Substitutions in a minibinder against a carboxymuconolactone decarboxylase family protein

The target, from Actinomycetes, possibly one domain of the protein: MPFGGSLARRESELVILTVATERRCEYEREHHRLLGRRAGLTPAEIEGILADETVASLSPREQVLRESARVLVRTKDLDDVQWAALRRMTTEREAIELLLLVGHYDVLATTLTTLRLEPDKHR

The starting design, an 88-residue minibinder: SPEDDEARANTVRVIAVLRAMKAKYERLKAANERLARNTGDDRLRDIYQTIARTLAKLIKGLEDFDAFLQRQIAVLDRRKRAEEAANN

A model of the two together, with the target as the first chain:
Amino acid sequence: MPFGGSLARRESELVILTVATERRCEYEREHHRLLGRRAGLTPAEIEGILADETVASLSPREQVLRESARVLVRTKDLDDVQWAALRRMTTEREAIELLLLVGHYDVLATTLTTLRLEPDKHR
Amino acid sequence: SPEDDEARANTVRVIAVLRAMKAKYERLKAANERLARNTGDDRLRDIYQTIARTLAKLIKGLEDFDAFLQRQIAVLDRRKRAEEAANN
């Protein structure tokens, strides 16, 4: 089978919000509320993700993307069971994209937090 | 205000880091494009191309965030000028 497509914008924003929540990065959380809405996440979905709550309206594929992002941030890896779960729902191209996306936003969260970039309180 | 001055300084430092990250991603993207061109293995080529295309998306994200932070600096600069005018 050829490698398939790429993560949809909705799926990328779901992953980014998950990373921002795991890292407790207020700047990323605030910035991606709007971007998540524009990408097709509902307000209820966004707030559930940011609160680290169950979000029943996410598809099974989206639940696996979210869980994979959490594991990657927490442990910096996926074990064989976790990798298999991801691959049942994604192509290899999509899984590689997820790895890079999570890694990037994890590094960005470190950068913003360490350099004390905080949301403007006048908003 | 002292808080706005600190926020501005932190924003400037973050922009410098974003530009350094972008430069590194551009080099990594080019390296993966070269690896893709040089392999005869279809699976490896596909992996290298995927990495390069994903880095292009991340570079665009860094460019957009840089632009957003430049606008935030402009907001802080306008606020400071208004504060200075009010104190005359």

Every structure and outcome here reflects a computer prediction, and none is a laboratory measurement.

1. Does R13Y/K57H affect how the binder binds the target? It seems to: predicted binding is far weaker than for the reference, the best design so far, which remains the starting one. The binder's Arg13, in helix 1, only grazes the target's Leu115, while its Lys57, in helix 2, forms a salt bridge with the target's Glu97. A mostly neutral histidine would replace that charge poorly, but the candidate has no reliable placement on the target, and either substitution could be responsible.

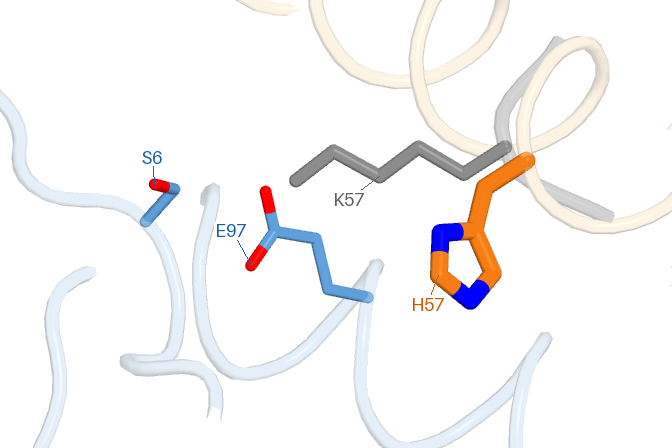
K57H near the target's Ser6 and Glu97, with the old side chain in gray, the new one in orange and target residues in blue. Here and below, any dashes link polar atoms that lie close in one sampled model; the description keeps to bonds found in a majority of the models.

2. True or false: with R43Y/Q72R/R78A, the binder no longer binds as well as the reference. False; it is predicted to bind about as well, and the reference stays. In binder helix 2, Tyr43 trades arginine's salt bridge with the target's Glu92 for a hydrogen bond and packing. Arg72 reaches the target's Tyr27, Glu118 backbone and Asp120, where glutamine made only glancing contact. Position 78 has no lasting contact either way. The added contacts bring no clear net gain.

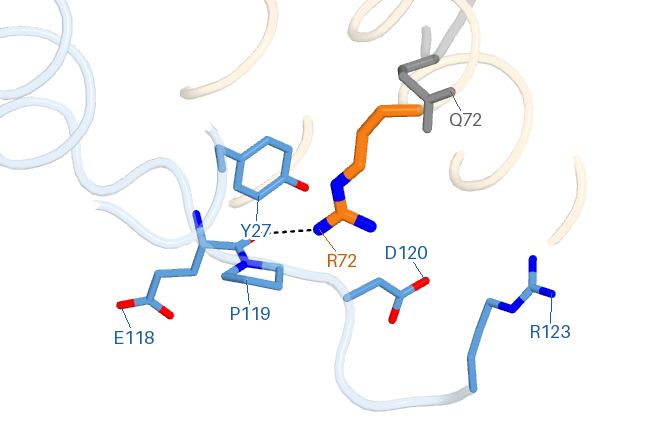
Q72R among the target's Tyr27, Glu118, Pro119, Asp120 and Arg123.

3. If the T50S/R79P variant were made, would it lose grip on the target? Yes, its predicted grip loosens greatly, and it is set aside. In the reference's helix 2, Thr50 rests against the target's Arg93 and Ile96, and Arg79 pairs with the target's Asp120. Serine lacks threonine's methyl group, while proline removes a charge and tends to break helices. Either could explain why no dependable complex emerges.

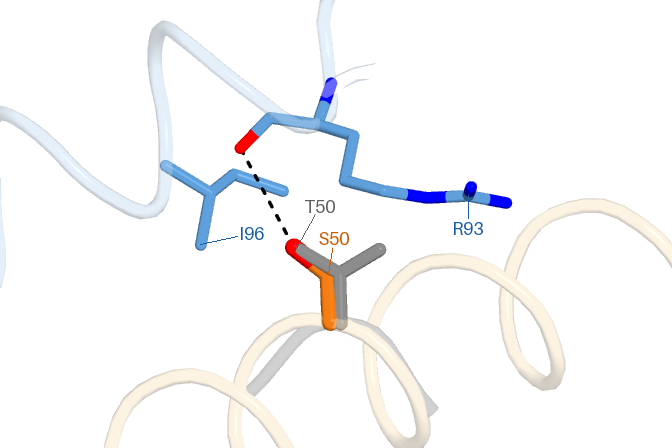
T50S beside the target's Arg93 and Ile96.

4. Suppose R43Y/L58F/R78A is introduced: what happens to binding? Predicted binding increases, and this candidate becomes the reference. Binder Tyr43 again hydrogen-bonds to the target's Glu92, and Ala78 stays out of contact. Midway along helix 2, Leu58 packs only against the target's His104, whereas the larger Phe58 also covers Leu100 and Leu101. An aromatic ring suits this largely nonpolar patch. Since the other two substitutions brought no gain in candidate 2, L58F is the likeliest source, though it is not tested alone.

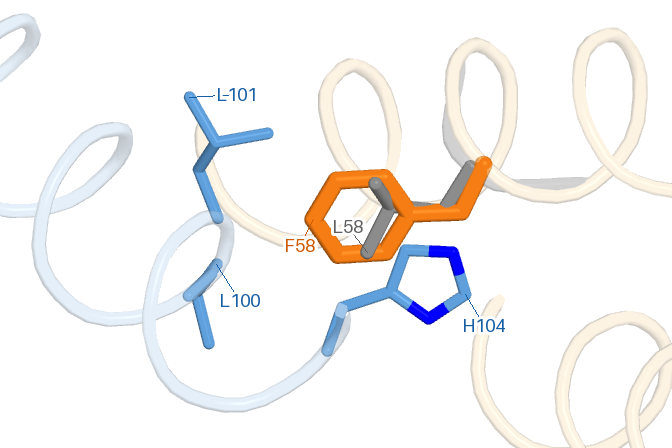
L58F against the target's Leu100, Leu101 and His104.

5. Does T50D reduce how well the binder holds onto the target? Yes, the predicted hold is greatly reduced, so the reference is kept. Aspartate in helix 2 might seem a good partner for the target's Arg93, but the binder's Thr50 also packs against the target's Ile96. A charged group beside that hydrocarbon side chain is probably costly, and the candidate finds no convincing position.

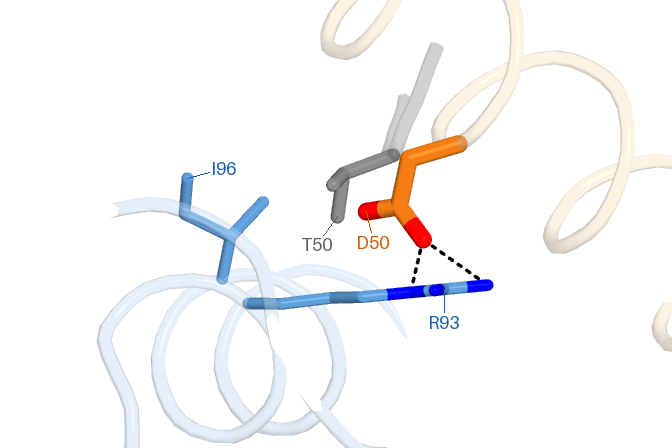
T50D next to the target's Arg93 and Ile96.

6. Does Y25D/T50S change binding? It appears to: computed binding weakens sharply, and neither substitution is kept. The binder's Tyr25, in helix 1, packs against and hydrogen-bonds to the target's His104, which the short Asp25 hardly reaches. Binder Ser50 keeps contact with the target's Arg93 but loses Ile96. Every replacement of Thr50 so far accompanies a large loss, suggesting that its methyl group matters, although serine is never tested alone.

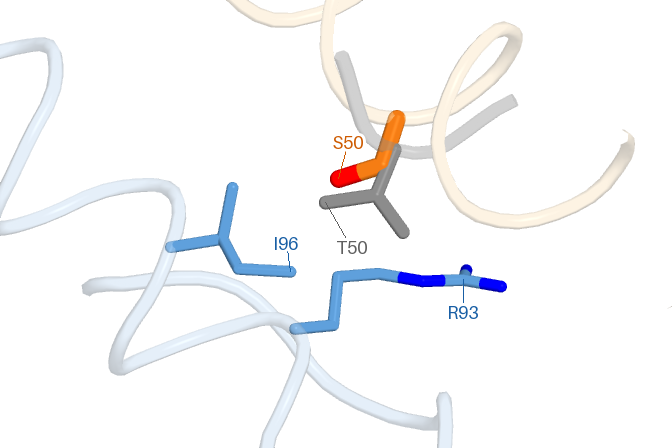
T50S with the target's Arg93 and Ile96.

7. True or false: V14I leaves the binder binding less well than the reference. True, it is predicted to bind far less well and is dropped. The binder's Val14, in helix 1, nestles among the target's Leu112, Leu115 and Leu117. Isoleucine is similar in chemistry and just one carbon larger, yet no trustworthy complex results. The likely lesson is that this hydrophobic site has no room to spare.

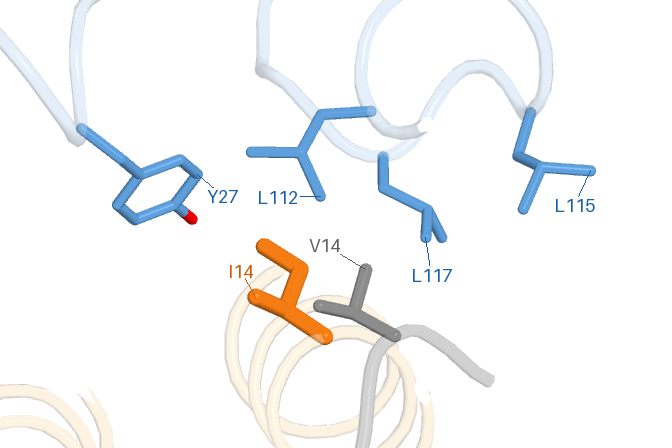
V14I among the target's Tyr27, Leu112, Leu115 and Leu117.

8. Would the I51M variant lose grip on the target? Yes, its modelled grip is plainly looser, and the reference stands. In binder helix 2, Ile51 only brushes the target's Leu100, while the longer Met51 packs against it. The contacts therefore do not explain the loss; perhaps flexible methionine supports the binder's own fold less well than isoleucine.

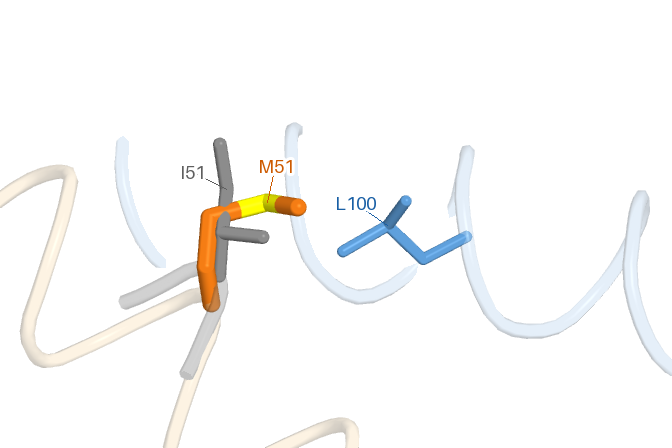
I51M near the target's Leu100.

9. What happens to binding when F68K is introduced? It is predicted to increase, and F68K joins the reference. The binder's Phe68, in helix 2, lies against the target's Tyr27 and His31. Lysine still packs against His31 and adds a hydrogen bond to Tyr27, although the binder's neighboring Phe65 and Leu69 lose some packing. These target rings both carry polar groups, so a side chain able to hydrogen-bond may suit them better than a purely nonpolar one.

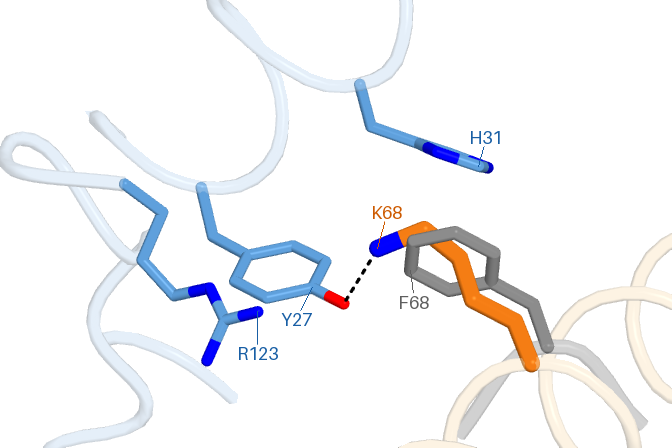
F68K with the target's Tyr27, His31 and Arg123.

10. Does M21Q/K57F/K68H reduce the binder's hold? No, the predicted hold is about the same, and the reference is unchanged. Binder His68 keeps the hydrogen bond to the target's Tyr27 and packs against Tyr27 and His31, consistent with a polar preference there. In helix 1, Gln21 gives up methionine's contact with the target's Leu108, and in helix 2, Phe57 gives up the salt bridge to the target's Glu97. Neither contact looks essential, which casts doubt on the lost salt bridge as the cause in candidate 1.

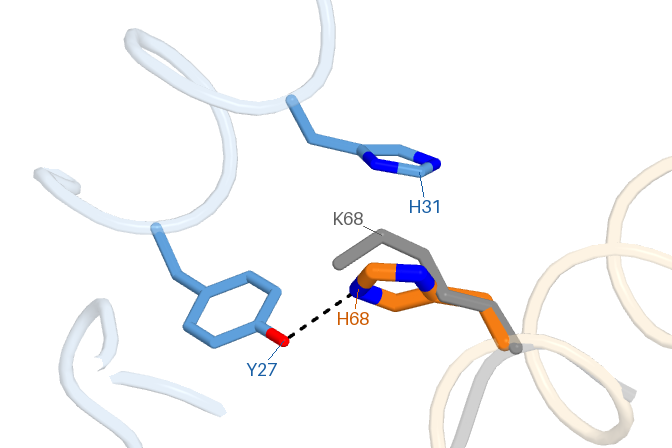
K68H beside the target's Tyr27 and His31.

11. Does D46L/T54H/F65L affect binding? It seems to: predicted binding falls steeply, and the candidate is discarded. Along the reference's helix 2, Asp46 forms a salt bridge with the target's Arg93, Thr54 packs against its Glu97 and Leu100, and Phe65 against its Tyr27 and Leu112. The substitutions remove a charge, add bulk and shrink a large hydrophobic side chain all at once. With no credible complex to inspect, their effects cannot be separated.

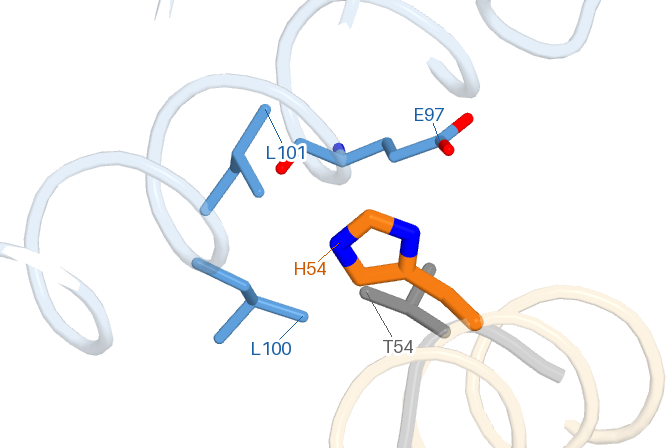
T54H laid onto the earlier design's pose, with the target's Glu97, Leu100 and Leu101.

12. True or false: with V14L/F58E, the binder falls behind the reference. True, it is expected to bind far less well, so neither substitution carries forward. No reliable arrangement is found, and there are two plausible reasons. Binder Leu14, like isoleucine before it, may crowd the target's Leu112, Leu115 and Leu117. Binder Glu58 would put a charge where phenylalanine covers the target's Leu100 and Leu101.

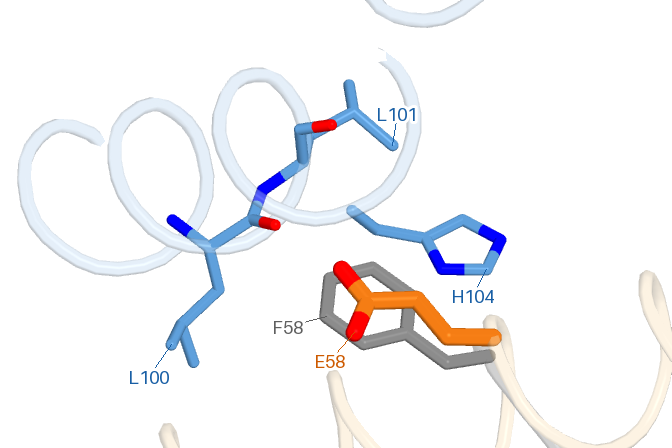
F58E by the target's Leu100, Leu101 and His104.

13. If T54N were made, would the binder lose grip? No, its predicted grip stays about the same, and the reference keeps threonine. Asn54, in binder helix 2, packs against the target's Glu97 and Leu100 just as Thr54 does. This site, part charged and part nonpolar, apparently accepts either modest polar side chain.

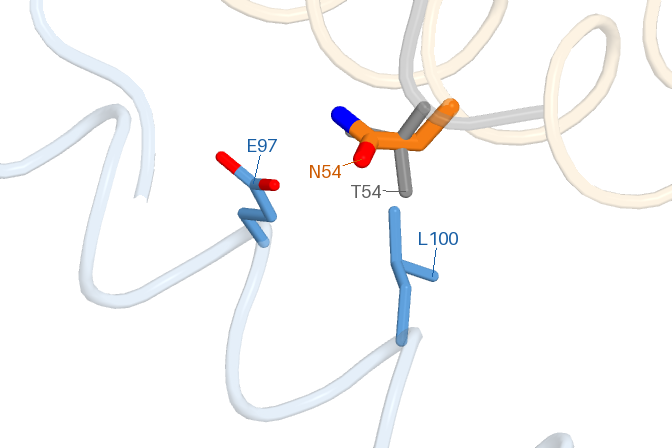
T54N against the target's Glu97 and Leu100.

14. Suppose T11S is introduced: what becomes of binding? Computed binding stays put, and so does the reference. At position 11 in binder helix 1, threonine and serine both merely skim the target's Leu117, so the methyl group probably has little to do. A salt bridge appears between the binder's Lys68 and the target's Asp120, without a clear benefit.

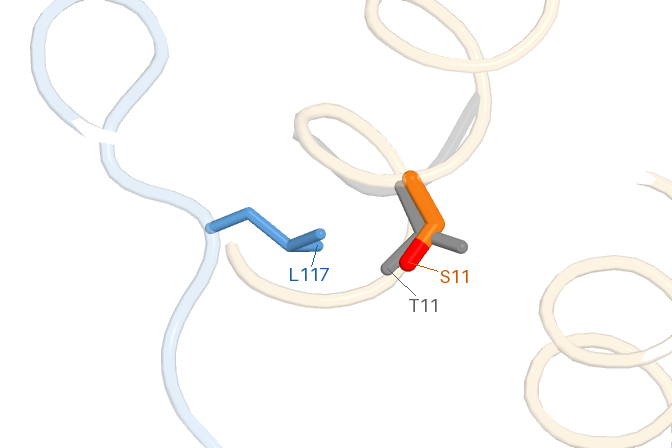
T11S near the target's Leu117.

15. Does N10W/R13Y/F58Y lessen the binder's hold on the target? Yes, the modelled hold is far weaker, with no settled position, and the candidate is set aside. In helix 1, bulky tryptophan replaces Asn10, which hydrogen-bonds to the backbone of the target's Arg116. Binder Tyr58 would bring a hydroxyl toward the target's Leu100 and Leu101. R13Y, near the target's Leu115, also appears in candidate 1, so all three are suspects.

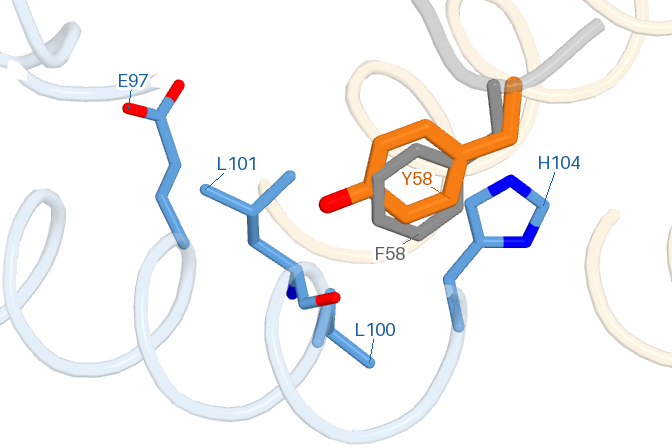
F58Y with the target's Glu97, Leu100, Leu101 and His104.

16. Does F58N alter how the binder binds? It appears to: predicted binding weakens greatly, and phenylalanine stays. Binder Asn58 still touches the target's His104 but loses Leu100 and Leu101, and new hydrogen bonds elsewhere do not compensate. This lone substitution supports the inference that position 58 needs a large nonpolar surface, in keeping with the leucine, glutamate and tyrosine versions.

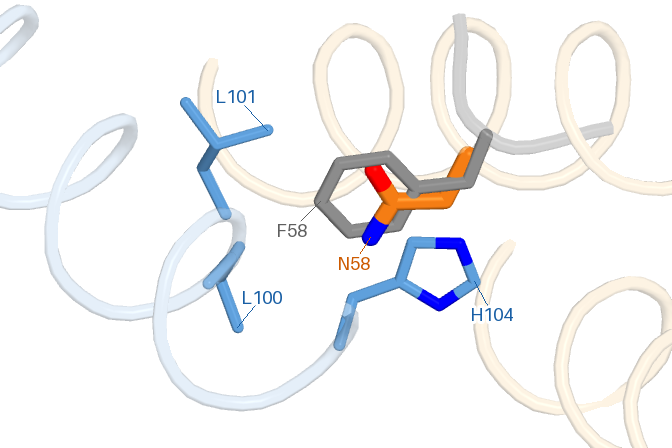
F58N beside the target's Leu100, Leu101 and His104.

17. True or false: with D46A, the binder no longer matches the reference. False; it is predicted to bind about equally well, though the substitution is not adopted. Ala46, in binder helix 2, loses aspartate's salt bridge and scarcely reaches the target's Arg93. That pairing seems dispensable, perhaps because water competes for it, so its removal is unlikely to explain candidate 11.

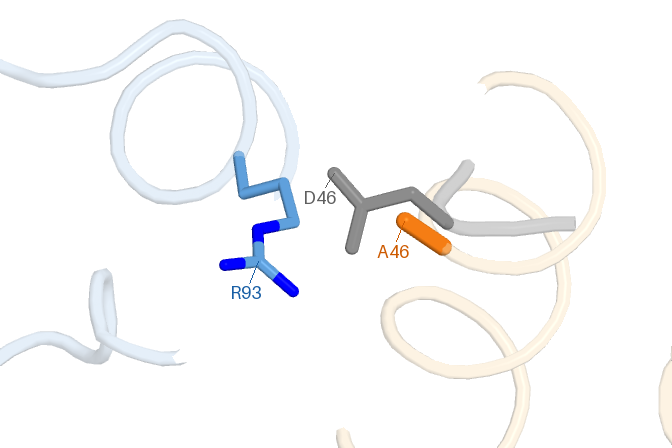
D46A near the target's Arg93.

18. Would the M21L/Q72R variant lose grip on the target? No, its predicted grip tightens, and it becomes the reference. Where Gln72 has no lasting contact, the binder's Arg72 hydrogen-bonds to the target's Glu118 backbone and forms a salt bridge with Asp120, which binder Lys68 now also engages. In helix 1, Leu21 swaps methionine's packing against the target's Leu108 for light touches on His104, Val107 and Leu108. Positive charge suits the acidic loop, but Q72R brought no gain in candidate 2, so the credit belongs to the pair in this setting.

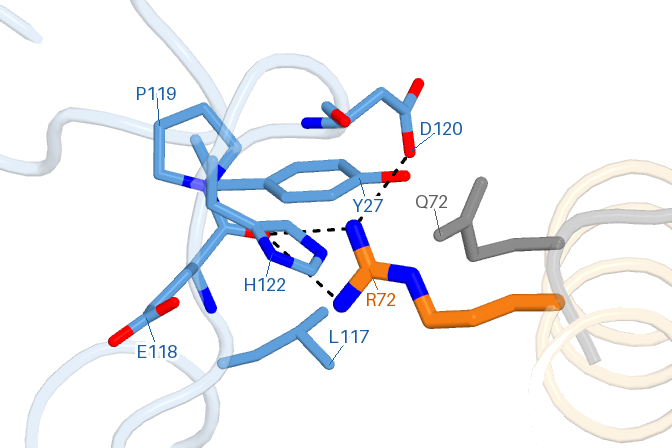
Q72R by the target's Tyr27, Leu117, Glu118, Pro119, Asp120 and His122.

19. What happens to binding with L18I? Predicted binding barely moves, and the reference is retained. Leucine and isoleucine at position 18 of binder helix 1 both make only slight contact with the target's Leu108. They are equal in size and both hydrophobic, and the different branching seems to matter little here.

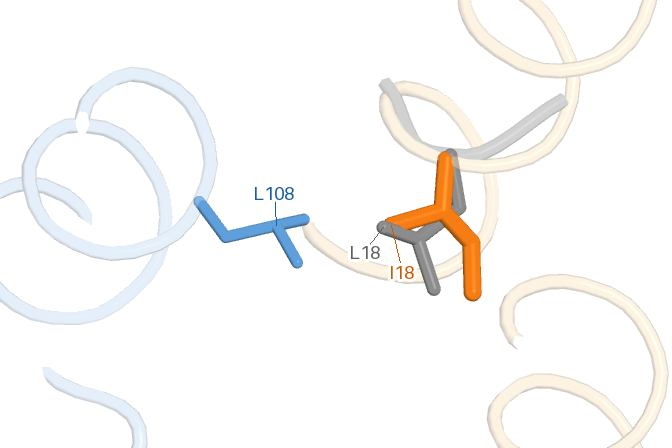
L18I near the target's Leu108.

The best design overall is candidate 18, which carries M21L/R43Y/L58F/F68K/Q72R/R78A. It has a confidently modelled interface and is predicted to bind far better than the starting design.

Its sequence: SPEDDEARANTVRVIAVLRALKAKYERLKAANERLARNTGDDYLRDIYQTIARTLAKFIKGLEDFDAKLQRRIAVLDARKRAEEAANN

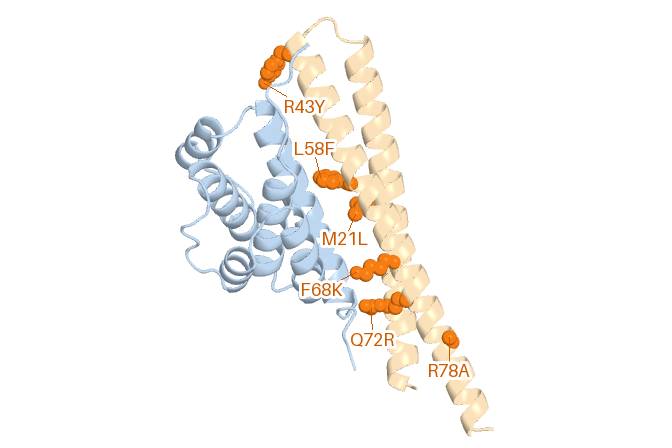
The whole final complex, with the target in pale blue, the binder in pale orange and side chains that differ from the start as orange spheres.

Against this target, the predictions favor closely fitted nonpolar contacts. Binder position 58 does best with phenylalanine over the target's Leu100, Leu101 and His104, position 14 with valine among Leu112, Leu115 and Leu117, and position 50 with threonine by Arg93. Isoleucine is preferred to methionine at 51. The binder's Asn10, Tyr25 and Phe65 look worth keeping, though each is changed only alongside other substitutions.

Near the target's Tyr27, His31 and Asp120, the predictions favor polar and positive side chains: lysine at binder position 68, and arginine at 72 when paired with Leu21. Binder positions 11, 18, 46 and 54 tolerate the modest changes tried, and the salt bridges to the target's Arg93 and Glu97 appear optional. What the predictions disfavor is extra bulk at 14, a polar or charged side chain at 58, and aspartate, or probably serine, at 50.